The target is a PAS domain-containing protein from Duganella.

Target sequence: MTNLIDSLGKSEIDSMFNRIKTEIGNAAPDGELHALIAAMPAALFIKDAQSRVLLMNPACEALWGIPFDAMRGNDGAAFFPAEQTAYFLKHDRIAFDSGEYTVYEEDLWHAGLGENRRLETHKQATYDEQGQPNMLIAMCVDITDRKRAED

Starting minibinder sequence: MTRAERRHAARRARLLRESRRLVERMRTTTDPDEQRRAIRAFIDAFIAKGRTPSPGGSLEGFVASAQ

The two are predicted to dock like this:
């Protein structure tokens, strides 16, 4: 299950995620926020400043058709058509460069379904105390059926 | 428990209650605009937009406390 990307950056990514879980859990049951994120119907993912995926909830795994273990530490380039990858990576940069909440639509190829899904994607970047890019918090909604009905 | 610990606990509890409410809204709504607002609010609850350095109530504070 471990790949080269996991070996090179895994401990750094795991440390950040474990710190996040520990800080929240110190004052409330550790599993409550995690369970909520795991159960929610909207896809949620978190990236680092280099667009490497740090977290995906189950809804995100289902929507992208890629398990988190395969995606962890990757920016998505190996899993989707090049033009789609270029598009969402550009929007990562837009979010980090602006610091503003962004919403946009995109197509994402779902190999398991054999079709593109139309997504509405929401992104907000965070920054450390020095003002350097830190993490990207994102959520996706599958709007394929909504778009088909509108057409 | 100290005063600071009580404030952090209260902020975390508020975050969890708000997050549960927003997830329920996302699950039940059929209105795309309500869905977008719930998503934005969920993300905002976890990311402080320059107002509070405390880690207890937002993901921004959560991330900052890891440093």
């Amino acid at each position: 299950m471990t790949n080269l990307i996991d070996s090179l950056g895994k401990s750094e990514i795991d440390s950040m995620f474990n710190r996040i879980k520990t800080e929240i859990g110190n004052a409330a049951p550790d599993g409550e926020l995690h369970a909520l994120i795991a159960a929610m119907p909207a896809a949620l993912f978190i990236k680092d400043a280099q667009s490497r995926v740090l977290l995906m909830n189950p809804a995100c795994e289902a929507l992208w058709g890629i398990p988190f273990d395969a995606m962890r530490g990757n920016d998505g380039a190996a899993f989707f058509p090049a033009e789609q990858t270029a598009y969402f990576l550009k929007h990562d940069r837009i979010a980090f460069d602006s610091g503003e909440y962004t919403v946009y639509e995109e197509d994402l190829w779902h190999a398991g379904l054999g079709e593109n899904r139309r997504l509405e994607t929401h992104k907000q970047a965070t920054y450390d105390e020095q003002g350097q890019p830190n993490m990207l918090i994102a959520m996706c909604v599958d709007i394929t059926d909504r778009k088909r009905a509108e057409d | 428990m100290t005063r600071a610990e009580r404030r952090h606990a209260a902020r975390r509890a508020r975050l969890l209650r708000e997050s549960r409410r927003l997830v329920e809204r996302m699950r039940t709504t059929t209105d795309p605009d309500e869905q977008r607002r719930a998503i934005r609010a969920f993300i905002d609850a976890f990311i402080a937009k320059g107002r509070t350095p405390s880690p207890g109530g937002s993901l921004e504070g959560f991330v900052a406390s890891a440093q």

All structures and binding outcomes here are computed predictions, not measurements.

If R to Q at position 12 and R to N at position 40 were made, would you expect stronger or weaker binding than in the parent, the best design so far? Much weaker, by prediction. The binder's R12, in its first helix, rests on the target's A27, and R40, in its second, on the target's Y101. Both substitutions shorten a side chain and remove a charge, but the mutant cannot be placed reliably enough to show which matters. The starting design remains the parent.

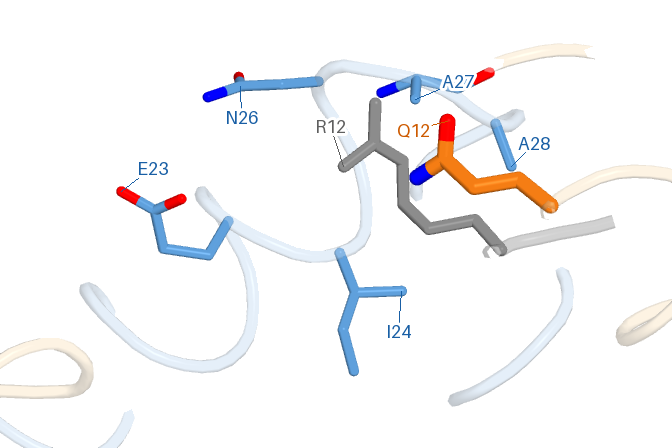
R to Q at position 12, laid onto the parent's pose near target E23, I24 and A27, with the old side chain gray, the new one orange and target residues blue. Each close-up shows one of several predicted models, with close polar atoms joined by dashes; the description keeps to bonds found in a majority of the models.

Do L to P at position 59 and V to T at position 63 leave predicted affinity intact? Yes, it is about the same. These binder loop residues lose their contacts with the target's I137 and M135 as the binder shifts, which suggests that neither contact is essential. The parent stays.

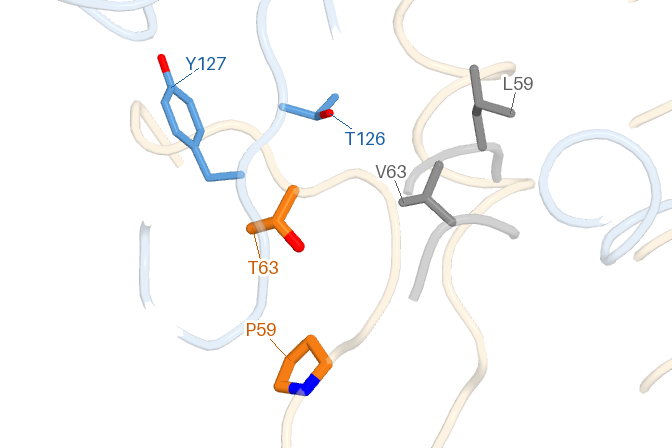
L to P at position 59 and V to T at position 63 near target T126 and Y127, with the parent laid onto the new pose.

Are L to E at position 16 and I to T at position 39 gain-of-affinity substitutions? No, together they sharply reduce predicted affinity. The binder's L16 lies against the target's E32, whereas glutamate loses that contact, possibly through charge repulsion. T39, in the second helix, still meets the target's H122 and M139 but is smaller and more polar. The first helix trades contacts with target A27, L36 and M139 for others with R19 and E23. Neither substitution is kept.

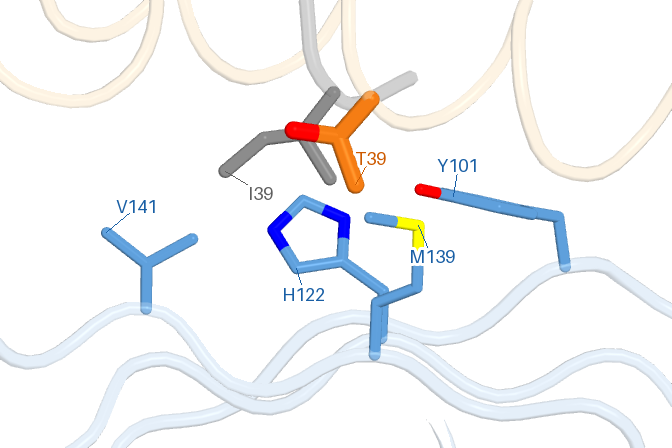
I to T at position 39, beside target H122 and M139.

How do I to V at position 39 and F to E at position 46 change affinity? They are predicted to lower it greatly, and no reliable complex emerges. Valine trims the side chain facing the target's H122 and M139, while glutamate replaces a second-helix ring lying on the target's L33. Burying a charge is plausibly the larger cost, though the pair cannot be separated. Both are dropped.

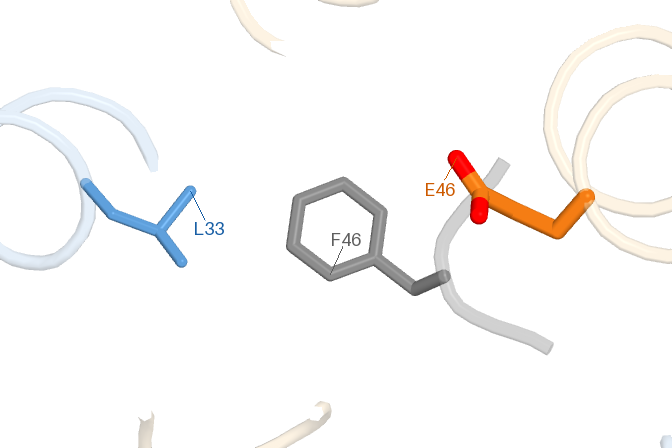
F to E at position 46, laid onto the parent's pose near target L33.

Is the mutant with L to I at position 16 and L to N at position 59 predicted to be the better binder? No, it is comparable. I16 keeps the contact with the target's E32 and adds I24 and L33, while N59 lets go of the target's I137. The loop again seems able to spare its leucine. The parent is unchanged.

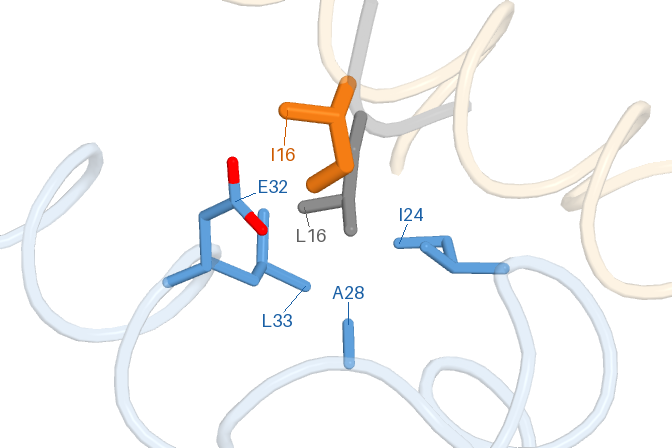
L to I at position 16, beside target I24, E32 and L33.

Do I to K at position 43 and E to D at position 60 improve the fit to the target? No, predicted binding worsens. The binder's I43, in the second helix, nestles among target Y101, Q124, I137 and M139. Lysine retains only Y101, and the binder sits differently. Loop position 60 has no lasting contact either way, so a charge in a largely nonpolar site is the likelier cause. The mutant is set aside.

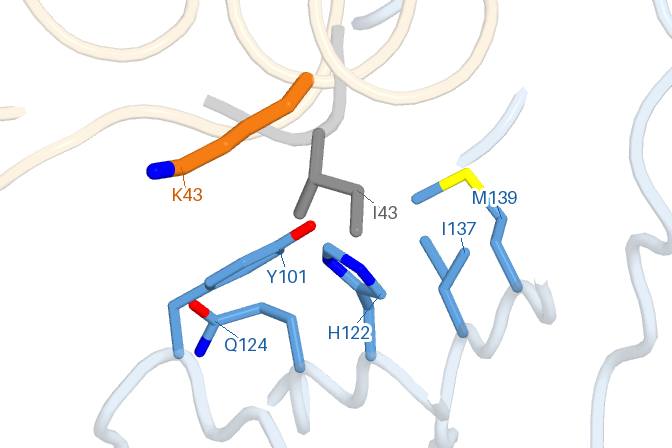
I to K at position 43, near target Y101, Q124, I137 and M139.

With S to L at position 19 and R to S at position 51, would you expect a stronger or weaker binder? Stronger, in the prediction. In the first helix, S19 grazes the target's L36, and leucine brushes L33 too. Position 51, in the second helix, makes no lasting contact, and the binder's Q35 loses a hydrogen bond to target R146. Leucine may suit its nonpolar neighbors or steady the helix, but the contacts hardly explain the gain. This mutant becomes the parent.

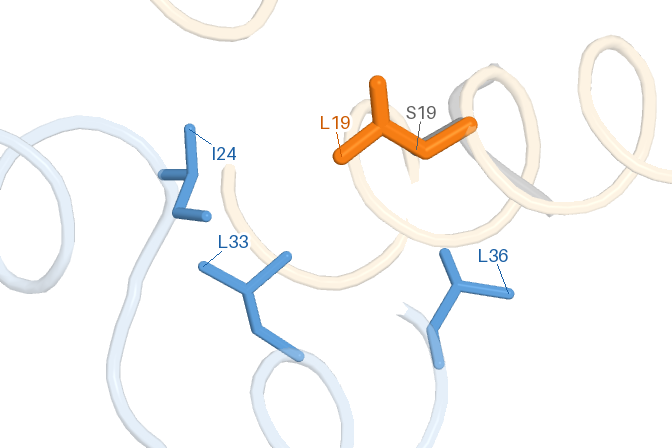
S to L at position 19, near target L33 and L36.

Does affinity survive I to R at position 39 and G to D at position 56? No, predicted affinity drops steeply. R39 forms a salt bridge with the target's E120 and touches M139 and V141, but leaves H122, and the binder's Q35 loses V141. Loop position 56 stays off the target. A new salt bridge apparently need not make up for disturbed packing. Neither change is kept.

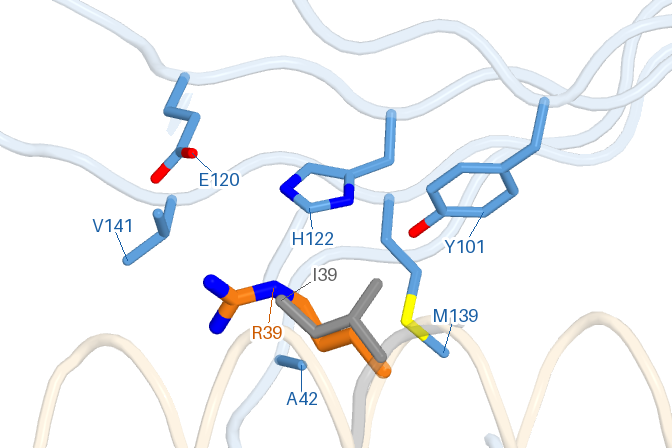
I to R at position 39, near target E120, H122, M139 and V141.

Do L to I at position 15 and R to H at position 27 bring a gain in affinity? No, computed affinity is essentially unchanged. Both lie in the first helix, where position 15 stays clear of the target and histidine rests on the target's P41 as arginine does. The binder's Q35 regains its hydrogen bond to target R146 without evident benefit. The parent stays.

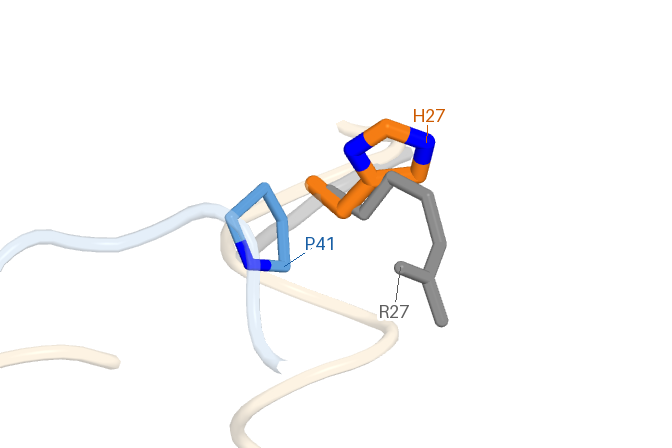
R to H at position 27, beside target P41.

What do R to K at position 40 and F to H at position 42 do to affinity? They are predicted to lower it severely, leaving no trustworthy placement. Lysine preserves the charge of the residue on the target's Y101. Histidine, however, puts a polar ring where the second helix's F42 meets target M40 and M139, making it the more natural suspect. Both are discarded.

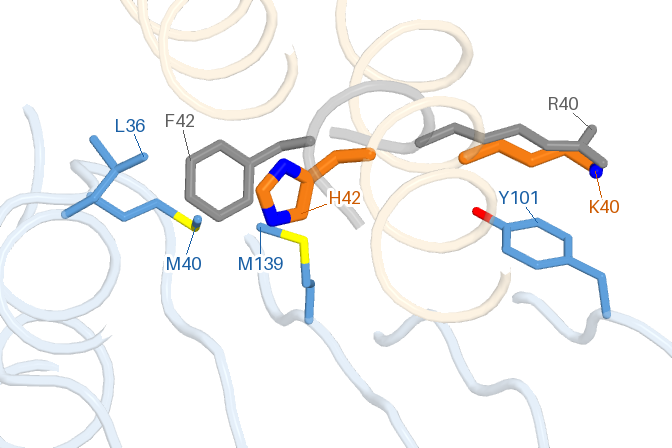
R to K at position 40 and F to H at position 42, near target M40, Y101 and M139.

Is the mutant with Q to R at position 35 and I to R at position 39 predicted to beat the parent? No, it is predicted to be worse. R35 loses glutamine's contact with the target's V141, and R39 exchanges target H122 for A42 and V141. Nearby in the second helix, P32 and R36 lose their packing against target R146 and E120, respectively. Added bulk and charge may unsettle this end of the helix. The parent is retained.

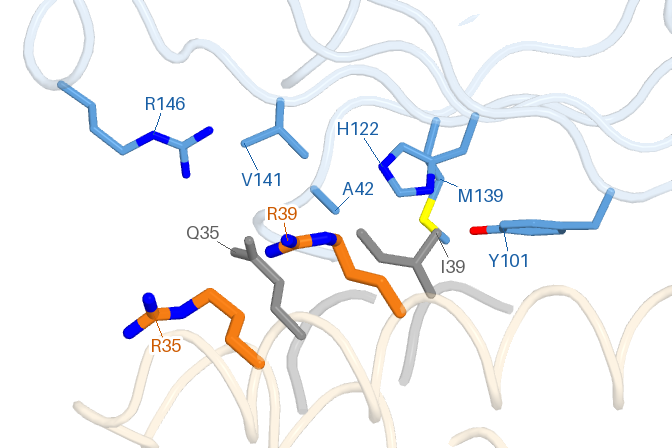
Q to R at position 35 and I to R at position 39, near target H122, M139, V141 and R146.

Do L to F at position 16 and G to A at position 56 improve complementarity? No, modelled binding is about the same. F16 reaches the target's L36 as well as E32 and L33, but the binder's R20 loses its salt bridge to E32, perhaps offsetting any gain. A56 makes no lasting contact. Neither is carried forward.

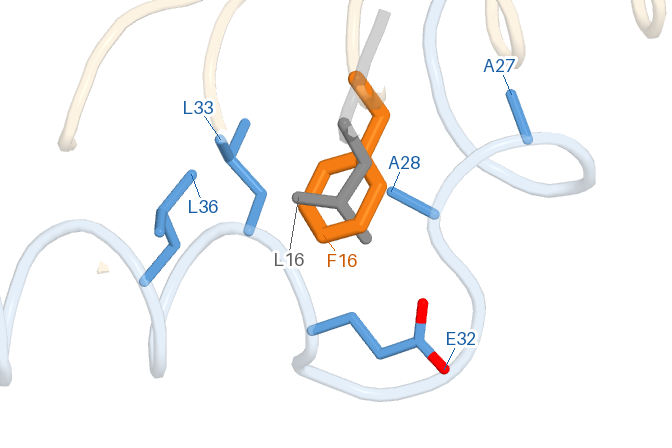
L to F at position 16, beside target E32, L33 and L36.

If I to W at position 39 and A to F at position 45 were made, would binding be stronger or weaker? Far weaker, by prediction. W39 adds target A42 and V141 to H122 and M139, yet the binder shifts and its Q35 loses V141. F45, in the second helix, finds no steady partner. Every mutant altering I39 has fared worse, suggesting a site fitted to isoleucine, although each carries another substitution. The parent stands.

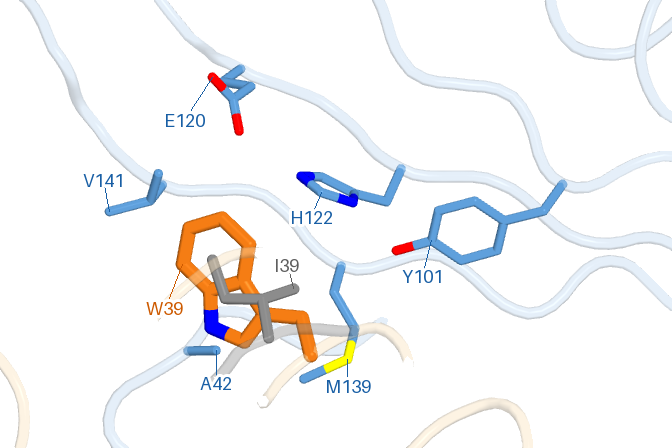
I to W at position 39, near target A42, H122, M139 and V141.

Do L to M at position 19 and G to Y at position 56 preserve affinity? Yes, predicted affinity holds. M19 settles against the target's L33, and Y56 skims D30 and L33. The binder's F46 and F62 also reach L33, but these additions bring no clear benefit, and the parent stays.

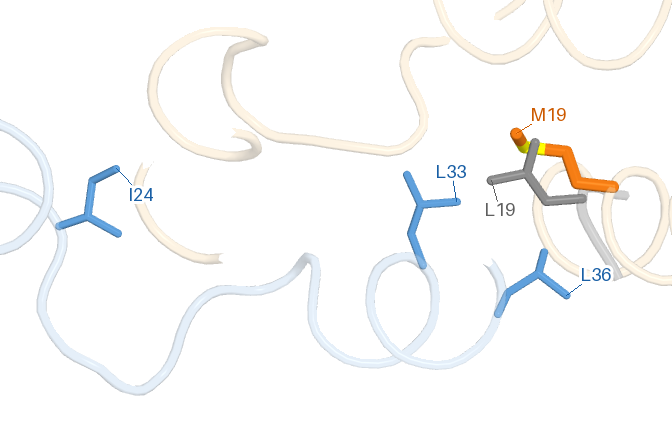
L to M at position 19, near target I24, L33 and L36.

Are P to Y at position 55 and G to Y at position 56 gain-of-affinity substitutions? No, predicted affinity barely moves. In the binder's loop, Y55 finds no partner, while Y56 lies against target D30 and L33. The binder's R40 gains a backbone hydrogen bond with target Y101, but its R20 loses the salt bridge to E32, so the changes may cancel. Neither tyrosine is kept.

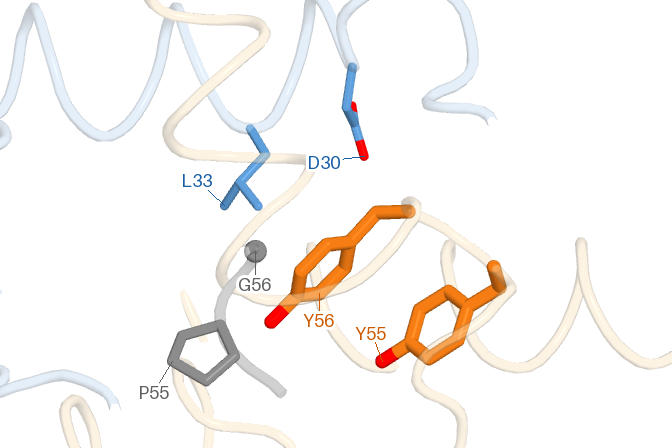
P to Y at position 55 and G to Y at position 56 near target D30 and L33, with the parent laid onto the new pose.

How do R to A at position 20 and E to V at position 60 change affinity? They are predicted to leave it much as it is. A20, in the first helix, still touches the target's L36 but cannot form a salt bridge with E32, and V60 only grazes the target's E23. That bridge therefore looks dispensable. The parent is unchanged.

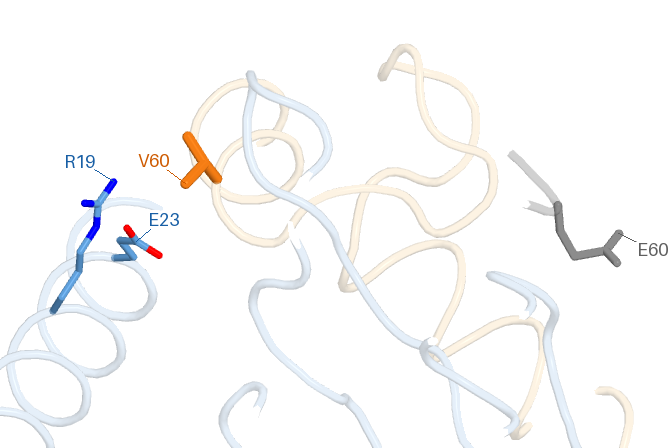
E to V at position 60 near target R19 and E23, with the parent laid onto the new pose.

Is the mutant with R to M at position 40 and S to E at position 58 predicted to bind better? No, about equally. M40 still lies on the target's Y101 and adds a backbone hydrogen bond with it, while E58, in the loop, has no lasting contact. Position 40 thus seems not to need a positive charge. The parent stays.

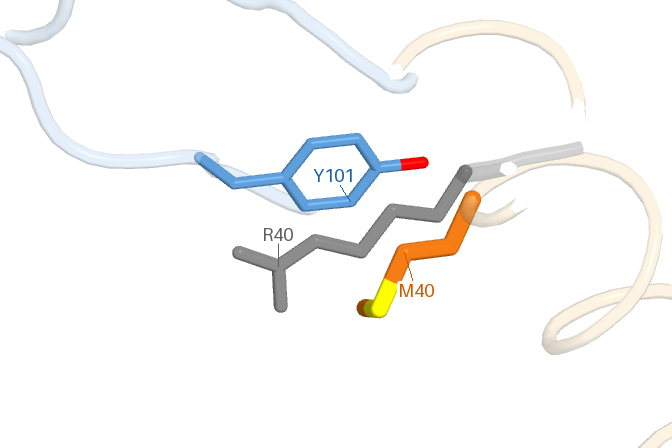
R to M at position 40, beside target Y101.

Do K to R at position 49 and G to M at position 50 improve complementarity? Yes, predicted binding improves. Neither second-helix position has a steady contact in the parent. Now R49 forms a salt bridge with the target's D30, and M50 lies against E23 and I24. The binder's I43 and F46 also gain target H122 and I24, respectively. The pair appears to extend the helix's grip, though neither can be credited alone. Both are kept.

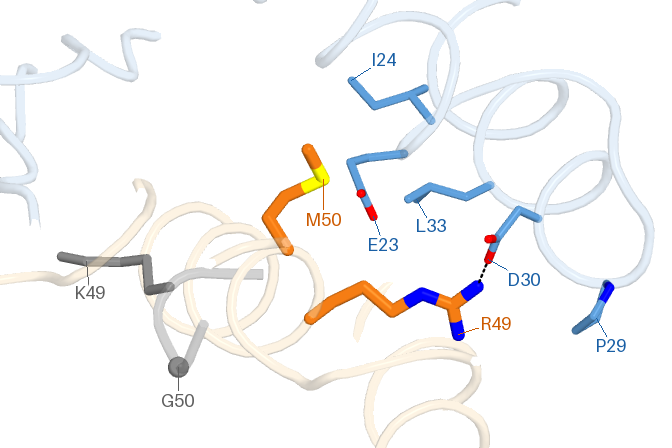
K to R at position 49 and G to M at position 50 near target E23, I24 and D30, with the parent laid onto the new pose.

This mutant is the best design overall. It carries L19, R49, M50 and S51, has a confidently modelled interface, and is predicted to bind far better than the starting design.

Final sequence: MTRAERRHAARRARLLRELRRLVERMRTTTDPDEQRRAIRAFIDAFIARMSTPSPGGSLEGFVASAQ

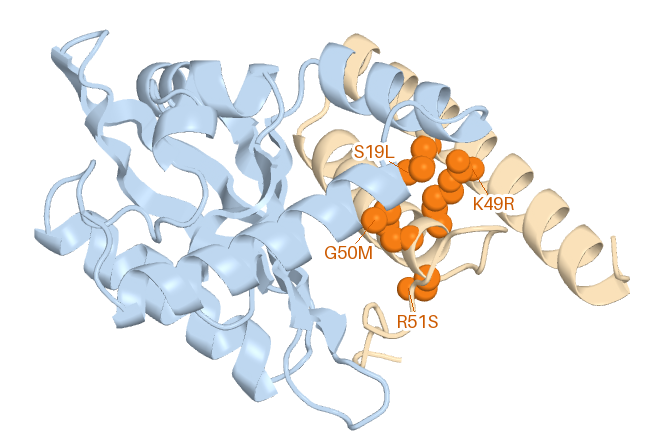
The final complex, with the target pale blue, the binder pale orange and side chains that differ from the start as orange spheres.

The predictions favor a nonpolar face on the binder's second helix: I39 against target H122 and M139, F42 against I37, M40 and M139, I43 and I47 against Q124 and I137, and F46 among I24, I37, L44, I46 and I137. They also favor pairing arginine at 49, opposite target D30, with methionine at 50, against I24. Binder positions 16 and 19 accept several nonpolar side chains, position 40 accepts arginine or methionine, and the loop is forgiving. Although the substitutions all come in pairs, the predictions argue against resizing I39, placing polar or charged residues at 42, 43 or 46, and putting an acid at 16 beside the target's E32.